# Fitting a helical minibinder to a DUF1330 protein

The target is a DUF1330 domain-containing protein from Pseudomonadota: MSAYVIMFRDSTHDPEGLKTYAELALRAPSAKIELVASSKLGRHRVLEGDTIEAAVILRFPEWEDALEWYESPEYQAARKHRLASGTFRAVLIEGMPAGAGE

The starting design is a 79-residue minibinder: HLSEEEKREEIIRQILKAFRNEFLLFLDSMVDVIEDAIRKNPDDDEKVIDEILEAVEKYFEIFLENLRDAIKEILKAFQ

This is the structural model for those sequences.
Amino acid sequence: MSAYVIMFRDSTHDPEGLKTYAELALRAPSAKIELVASSKLGRHRVLEGDTIEAAVILRFPEWEDALEWYESPEYQAARKHRLASGTFRAVLIEGMPAGAGE
Amino acid sequence: HLSEEEKREEIIRQILKAFRNEFLLFLDSMVDVIEDAIRKNPDDDEKVIDEILEAVEKYFEIFLENLRDAIKEILKAFQ
């Protein structure tokens, strides 16, 4: 079953740290990542709730693939800079069965 | 039971899809650098250009490494 990581960047207080995160995150294993949506490459509009700066949706072939990426040494090194540089929320969501409706 | 031509066509399709996906990840990484370069240098276009191209050079190298890995996975799947 596919899985989705949805991540919001709510605010940034250290733009230099965020650039460090961007470089290090790009080095993390990406072969299983599909970039489904990025407000930075497109647009966003807050329909309810507090303002956000950016959002991204990543798709993985399996739940375990998403965890393997998130827990990888490369991503975890990047993550430390992300968490130190701003306020984020991230959730992993199991997707719908791929074969049943596709 | 794919023919050799069907396998080749599917490999090509998958490589181009991987290229597009890795390139989107590269572009997504560049957005914050571009915004920062513009914000920090409001009256110095040459410095904005220099900072963007420095980041492009570094991040494009990472993109090529990621693409290499994605292509390896694709070719392995058709062994």

The site on the target includes a helical stretch from Pro15 to Arg27, a loop through Ser30, Ala31, Lys32 and Ile33, the strand residues Arg9, Glu34, Leu35 and Ser38, and another loop carrying Lys40 and Leu41. The binder meets it with two helices. Its first supplies contacts from Asn21 to Lys40, and its second from Lys58 to Asn66.

Every structure and every change in binding described here is computed, not measured. All mutations are in the binder, and each mutant is built on and compared with the parent sequence, meaning the best design so far.

## The target's helix and strands

The first mutant is p.Ser29Ala + p.Lys58Glu, and binding holds steady in the model. Binder Ser29 only grazes target Ala22 and Leu26, whereas alanine rests against that leucine. At binder position 58, a salt bridge to target Glu23 gives way to two negative charges side by side. A gain and a loss may be cancelling, or both may be minor. The parent sequence stays.

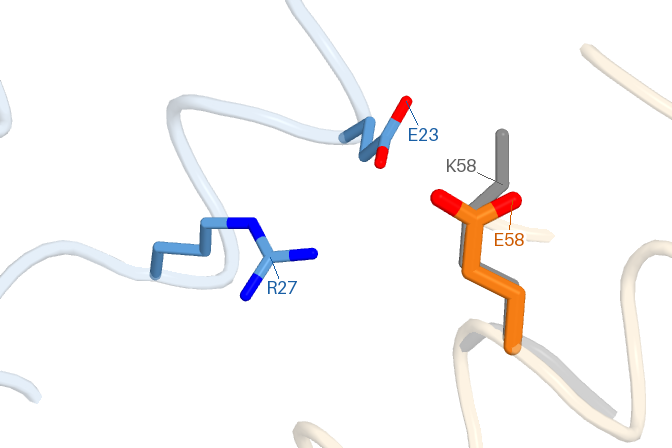
Binder p.Lys58Glu near target Glu23 and Arg27, with the old side chain gray, the new one orange and target residues blue. Each close-up shows one of several predicted models, with close polar atoms joined by dashes; the text goes by what most predictions agree on, which may be fewer bonds.

When p.Ser29Val + p.Asp36Ala is introduced, predicted binding declines sharply. Valine packs against both target Ala22 and Leu26, while Ala36 gives up the aspartate's salt bridge to target Lys19 and finds no lasting contact. Either change could be responsible, but extra contact at position 29 is clearly no guarantee of a better design.

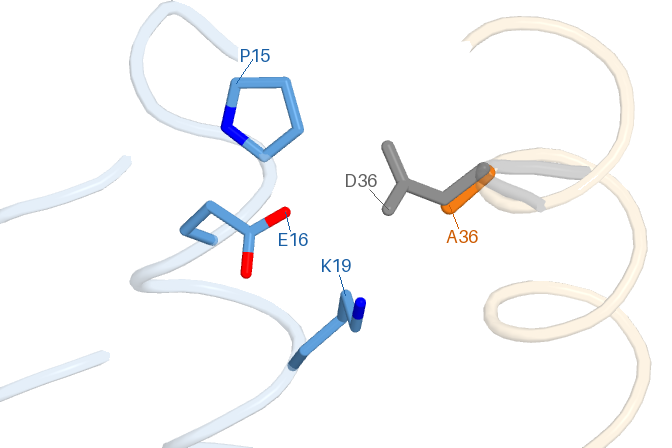
Binder p.Asp36Ala with target Pro15, Glu16 and Lys19.

With p.Asn21Thr + p.Ile62Val, predicted affinity falls a long way. Binder Asn21 hydrogen-bonds to the backbone of target Ile33 and Leu35 and leans on Glu34. Threonine, shorter and lacking the amide, keeps only the bond to Ile33. Since Val62 still covers target Leu26 and Arg27, the lost backbone bond is the likelier cause.

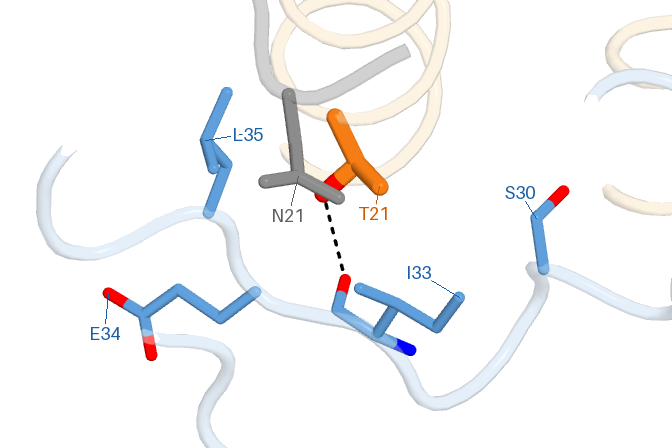
Binder p.Asn21Thr with target Ser30, Ile33, Glu34 and Leu35.

Modelled binding, given p.Ser29Val + p.Arg39Tyr, drops steeply. Valine again meets target Ala22 and Leu26, and tyrosine loses the arginine's faint touch on target Pro15. Elsewhere, binder Asp32 loses its salt bridge to target Arg9, although binder Lys17 gains one to target Glu34. Both valine mutants fare badly, so its branched side chain may sit awkwardly in this parent sequence, but neither tests it alone.

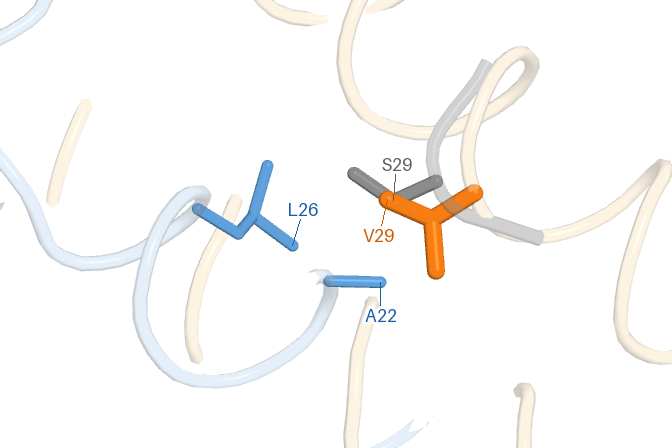
Binder p.Ser29Val with target Ala22 and Leu26.

For p.Asp28Glu + p.Arg39Leu, the model shows little change in binding. The longer glutamate keeps a hydrogen bond to target Ser38 and contact with Leu41, and it also reaches Leu35, but it lets go of target Lys40. New packing may offset the lost salt bridge. Binder Leu39 makes no stable contact, and the starting design remains the parent sequence.

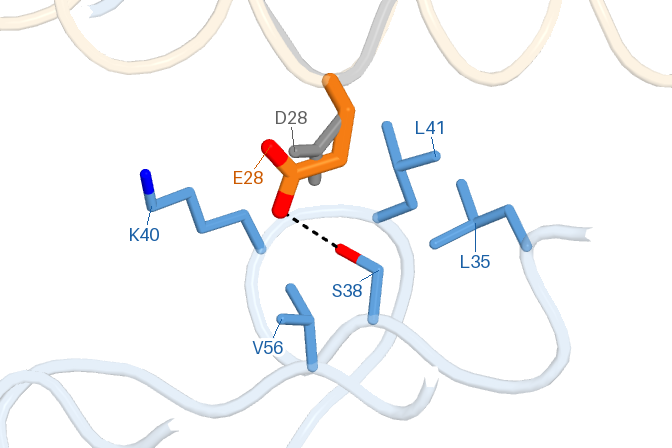
Binder p.Asp28Glu with target Leu35, Ser38, Lys40, Leu41 and Val56.

## Around target Leu26 and the neighboring loop

When p.Ser29Ala + p.Glu73Tyr is introduced, predicted binding improves. Alanine settles on target Leu26. Where binder Glu73 merely brushed target Ala31, tyrosine lies against both Ala31 and Lys32, and binder Ala70 now meets Ala31 too. An aromatic ring suits a methyl group and the hydrocarbon stem of a lysine, so better coverage of this loop is a plausible explanation, though Ala29 may contribute. Both mutations enter the parent sequence.

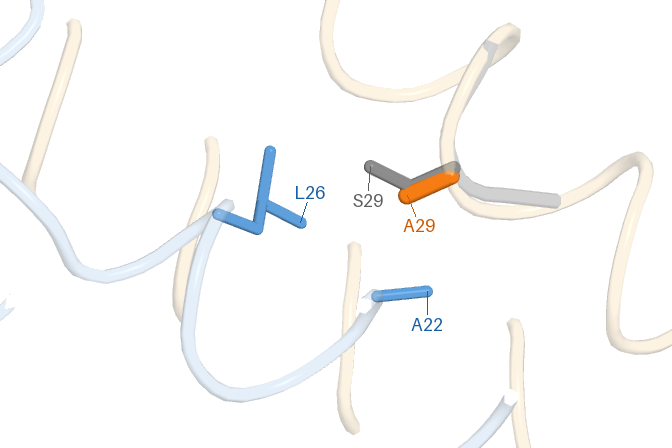
Binder p.Ser29Ala with target Ala22 and Leu26.

With p.Ala37Ile + p.Ile62Val, computed affinity stays about where it was. Binder position 37 has no regular partner before or after, and valine retains the contacts with target Leu26 and Arg27. Some packing appears elsewhere, including binder Leu25 on target Ile33, while binder Lys58 parts from target Glu23. Valine seems tolerable at position 62, but neither mutation is kept.

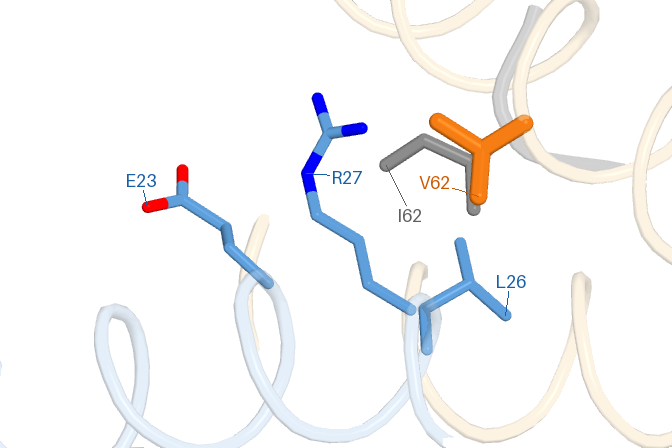
Binder p.Ile62Val with target Glu23, Leu26 and Arg27.

Predicted binding, given p.Leu24Trp + p.Ile62Val, drops. For all its size, tryptophan only skims target Leu35 and Leu41, just as leucine did, and Val62 keeps its usual partners. The valine's earlier showing casts suspicion on the tryptophan, but the contacts do not explain the decline.

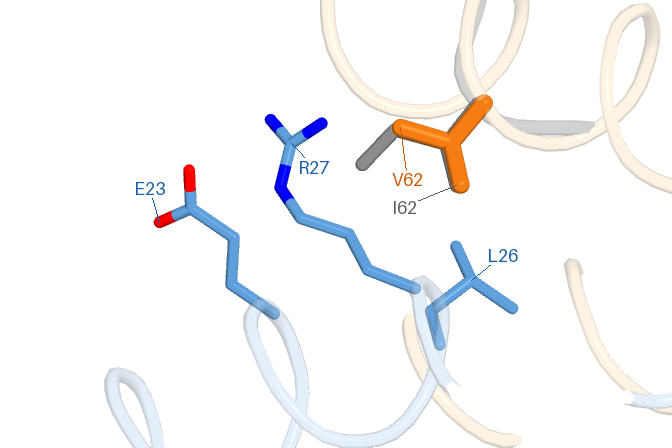
Binder p.Ile62Val beside target Glu23, Leu26 and Arg27.

Next comes p.Asn21Phe + p.Leu25Gln, and binding plunges in the model. The complex cannot be placed with confidence, so the new contacts are unknown. Chemically, phenylalanine cannot make the asparagine's hydrogen bonds to the backbone of target Ile33 and Leu35, and glutamine puts a polar group where leucine covered target Leu35. Either mismatch could unsettle the interface.

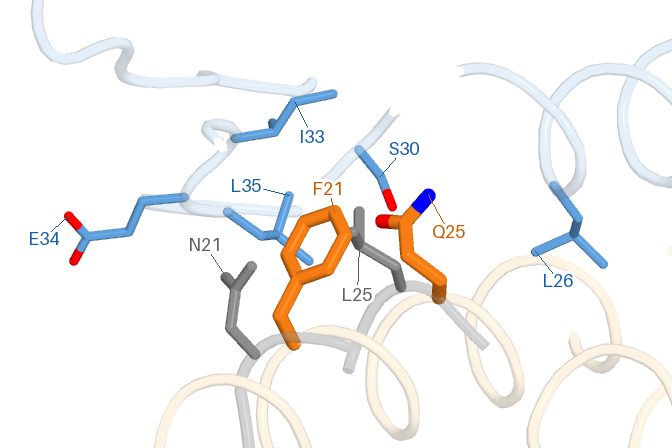
Binder p.Asn21Phe + p.Leu25Gln with target Leu26, Ser30, Ile33, Glu34 and Leu35.

When p.Tyr59Asn + p.Ile62Val is introduced, modelled binding improves. Binder Tyr59 lay across target Glu23 and Leu26. The smaller asparagine leaves the leucine but hydrogen-bonds to the glutamate, while Val62 stays on target Leu26 and Arg27. Binder Leu25 and Val33 pick up target Ile33 and Glu23, respectively, and binder Lys40 loses its salt bridge to target Glu16. Trimming both side chains may let the helices seat better, with an amide well suited to the nearby carboxylate. The pair joins the parent sequence.

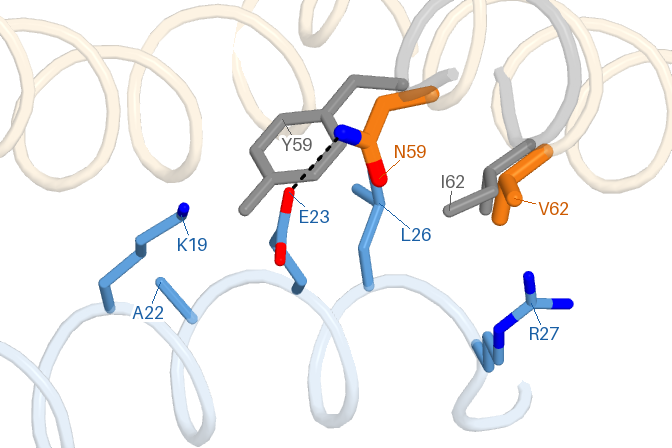
Binder p.Tyr59Asn + p.Ile62Val with target Lys19, Ala22, Glu23, Leu26 and Arg27.

## The charges around target Lys19 and Arg9

With p.Asp36Ala + p.Arg39Tyr, predicted affinity is essentially unchanged. Alanine touches target Lys19 without a salt bridge, but it also removes a negative charge from beside target Glu16. Tyrosine rests on target Pro15, as arginine now does, and binder Glu35 gains a salt bridge to target Arg9. Both mutations appeared earlier in poor mutants with Val29, yet this parent sequence accommodates them. Neither is carried forward.

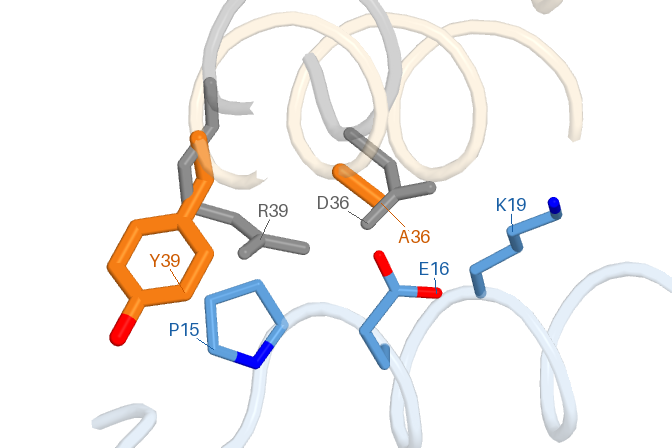
Binder p.Asp36Ala + p.Arg39Tyr with target Pro15, Glu16 and Lys19.

Computed binding, given p.Glu22Lys + p.Asp36Ala, drops. Binder Glu22 hydrogen-bonds to target Ser30, whereas lysine bonds to the backbone of Ser30 and Ile33. Ala36 sits on target Pro15 and Lys19. Binder Leu25 comes off target Ile33, and binder Ala70 off target Ala31. As Ala36 was just tolerated, the lysine may be disturbing the fit along this loop.

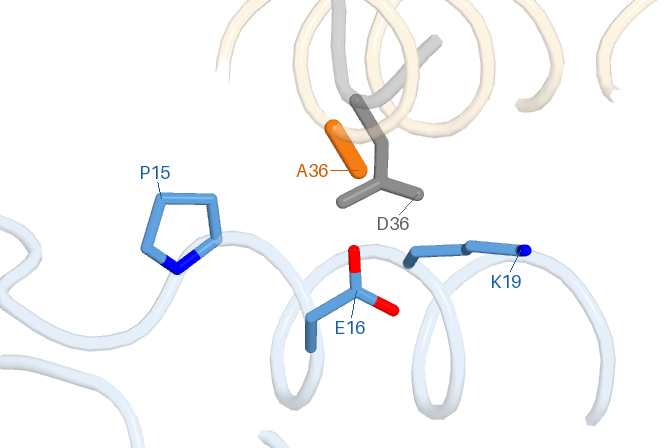
Binder p.Asp36Ala near target Pro15, Glu16 and Lys19.

For p.Val31Glu + p.Ala70Tyr, the model predicts weaker binding. Glutamate lies against target Lys40, as valine did, without forming the salt bridge their charges might suggest. Tyrosine touches target Ala31, as alanine did. The added charge and bulk find no new partners, and the contacts leave the cause of the loss unclear.

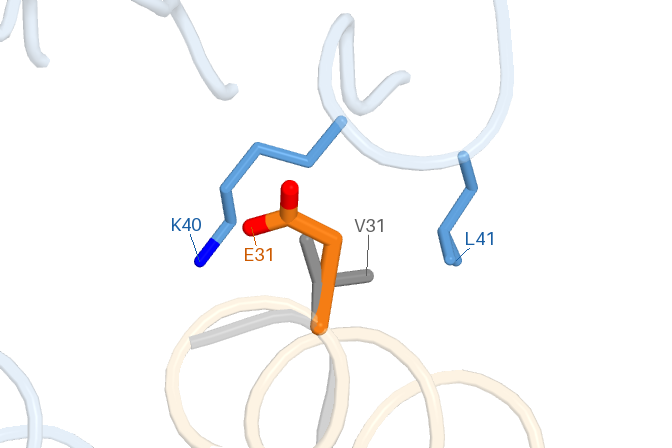
Binder p.Val31Glu with target Lys40 and Leu41.

When p.Asp36Ala + p.Asp69Asn is introduced, predicted binding holds steady. Ala36 again rests on target Pro15 and Lys19, and binder position 69 remains at the fringe of target Ala31. The Asp36 salt bridge looks dispensable in this parent sequence, perhaps because repulsion from target Glu16 offsets it. Neither mutation is adopted.

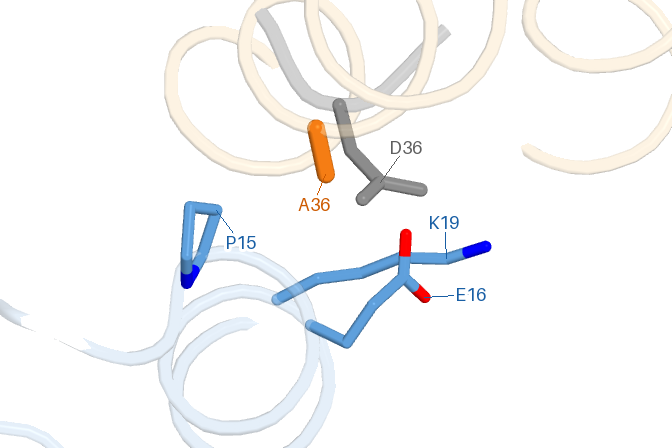
Binder p.Asp36Ala beside target Pro15, Glu16 and Lys19.

With p.Asp32Lys + p.Tyr73Trp, modelled affinity falls. Binder Asp32 bridges target Arg9 and Lys40. Lysine still packs along the target's helix, but forfeits both salt bridges and puts a positive charge beside Arg9. Meanwhile, tryptophan holds target Lys32 but loses Ala31. The charge reversal is the more obvious liability, though both changes could hurt.

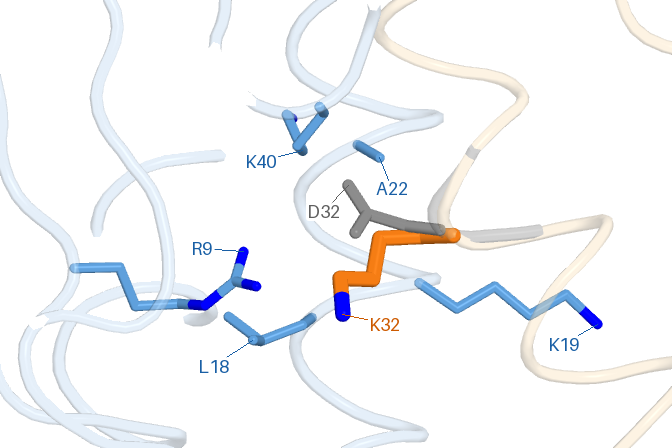
Binder p.Asp32Lys with target Arg9, Leu18, Lys19, Ala22 and Lys40.

Predicted binding, given p.Val33His + p.Asp36Lys, drops heavily. Lys36 switches the salt bridge from target Lys19 to Glu16, and histidine contacts target Lys19 where valine met Glu23. Binder Asn59 also loses its hold on target Glu23. Two larger side chains around target Lys19 may push the helices out of position, at a cost the new salt bridge does not cover.

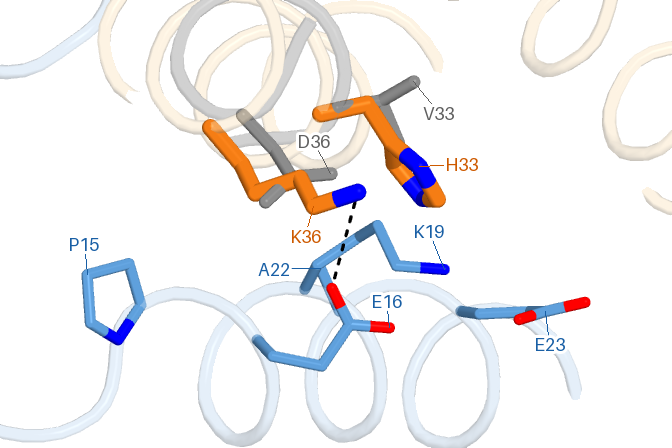
Binder p.Val33His + p.Asp36Lys with target Pro15, Glu16, Lys19, Ala22 and Glu23.

The mutant p.Asp32Trp + p.Ala70Leu binds far more weakly in the model. Tryptophan spreads over target Arg9, Leu18, Lys19, Ala22 and Lys40, but cannot replace the aspartate's salt bridges. Leucine stays on target Ala31, while binder Tyr73 slips off target Lys32. As with Lys32 in the binder, Asp28 loses its backbone hydrogen bond to target Lys40. The results suggest that position 32 needs a small acid, although crowding at position 70 may share the blame.

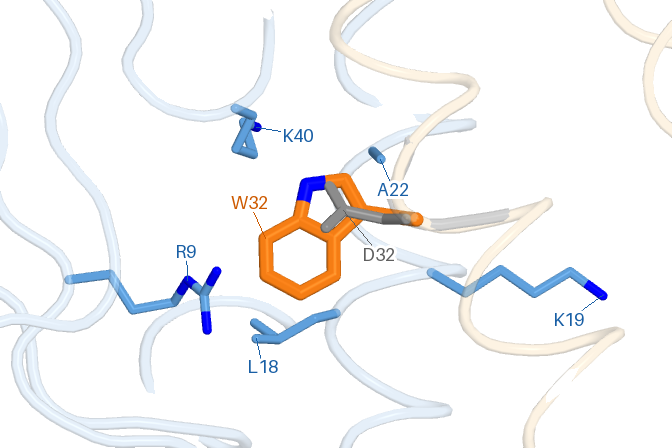
Binder p.Asp32Trp with target Arg9, Leu18, Lys19, Ala22 and Lys40.

## The nonpolar middle of the site

When p.Ala29Val + p.Lys40Gln is introduced, computed binding holds steady. Valine adds target Glu23 to the alanine's contacts with Ala22 and Leu26. Glutamine removes a positive charge near target Lys19 and hydrogen-bonds to target Glu16, while binder Leu25 loses target Ile33. Val29 is therefore not always costly: the remodelled second helix may leave it room, or the glutamine may compensate. The parent sequence stands.

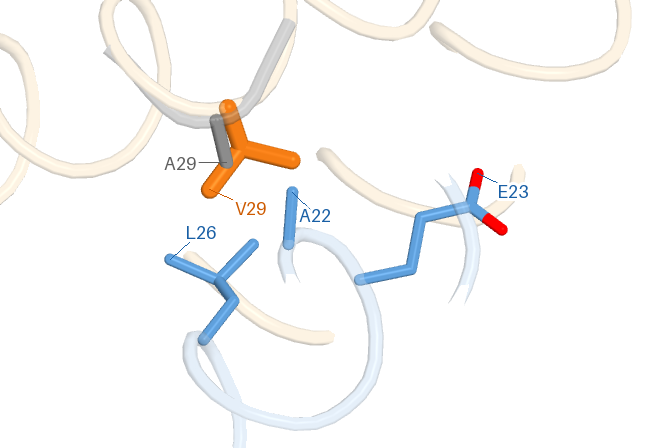
Binder p.Ala29Val with target Ala22, Glu23 and Leu26.

With p.Leu25Phe + p.Phe26Tyr, predicted affinity stays level. Phenylalanine keeps the leucine's contacts with target Ile33 and Leu35 and extends to target Ser30 and Leu58. Binder position 26 hardly reaches target Leu26 with either ring. There seems to be room for a larger hydrophobic residue at position 25, but the pair brings no clear benefit and is not kept.

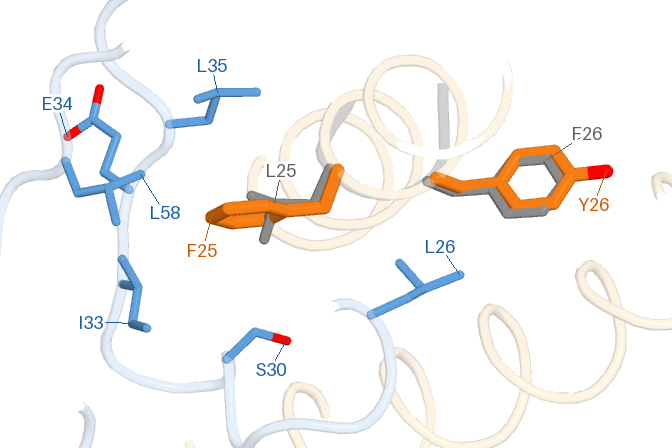
Binder p.Leu25Phe + p.Phe26Tyr with target Leu26, Ser30, Ile33, Glu34, Leu35 and Leu58.

## What this target wants from a binder

The best design overall carries p.Ser29Ala + p.Tyr59Asn + p.Ile62Val + p.Glu73Tyr, and is predicted to bind better than the starting design, with a confidently modelled interface: HLSEEEKREEIIRQILKAFRNEFLLFLDAMVDVIEDAIRKNPDDDEKVIDEILEAVEKNFEVFLENLRDAIKYILKAFQ

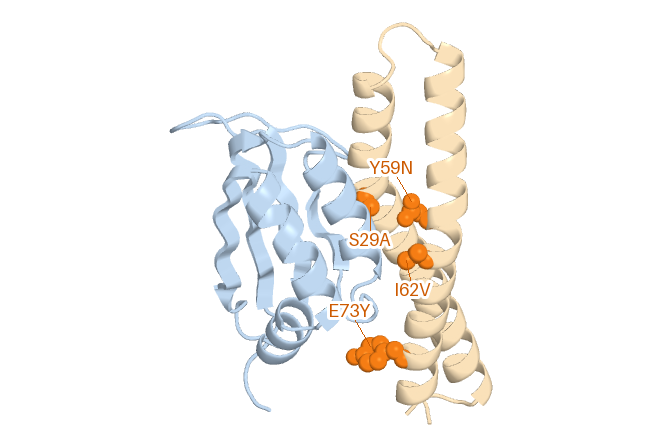
The final complex, with the target pale blue, the binder pale orange and side chains that differ from the start shown as orange spheres.

Since mutations come in pairs, preferences at single positions are inferences. On the binder's first helix, the predictions favor Asn21 bonding to the backbone of target Ile33 and Leu35, Glu22 bonding to target Ser30, and leucine or phenylalanine at position 25 to cover the nonpolar patch beside them. They also favor an acid at position 28 by target Ser38, and Asp32 between target Arg9 and Lys40.

Along the target's helix, the predictions favor compact binder side chains: Ala29 and Val62 on target Leu26, and Val33 and Asn59 at target Glu23, with Asn66 bonding to the backbone of target Leu26. Farther along, binder Ala70 and Tyr73 cover the target's Ala31 loop. Binder positions 36 and 39 are more forgiving in the final setting.

The predictions argue against replacing binder Asn21 or Asp32, placing lysine at position 22, enlarging positions 33 and 36 together, or adding bulk at 24 or 70. Extra contact alone earns little here. The favored binder matches the target's exposed backbone and paired positive charges, keeps its central side chains small, and lays an aromatic ring against the loop.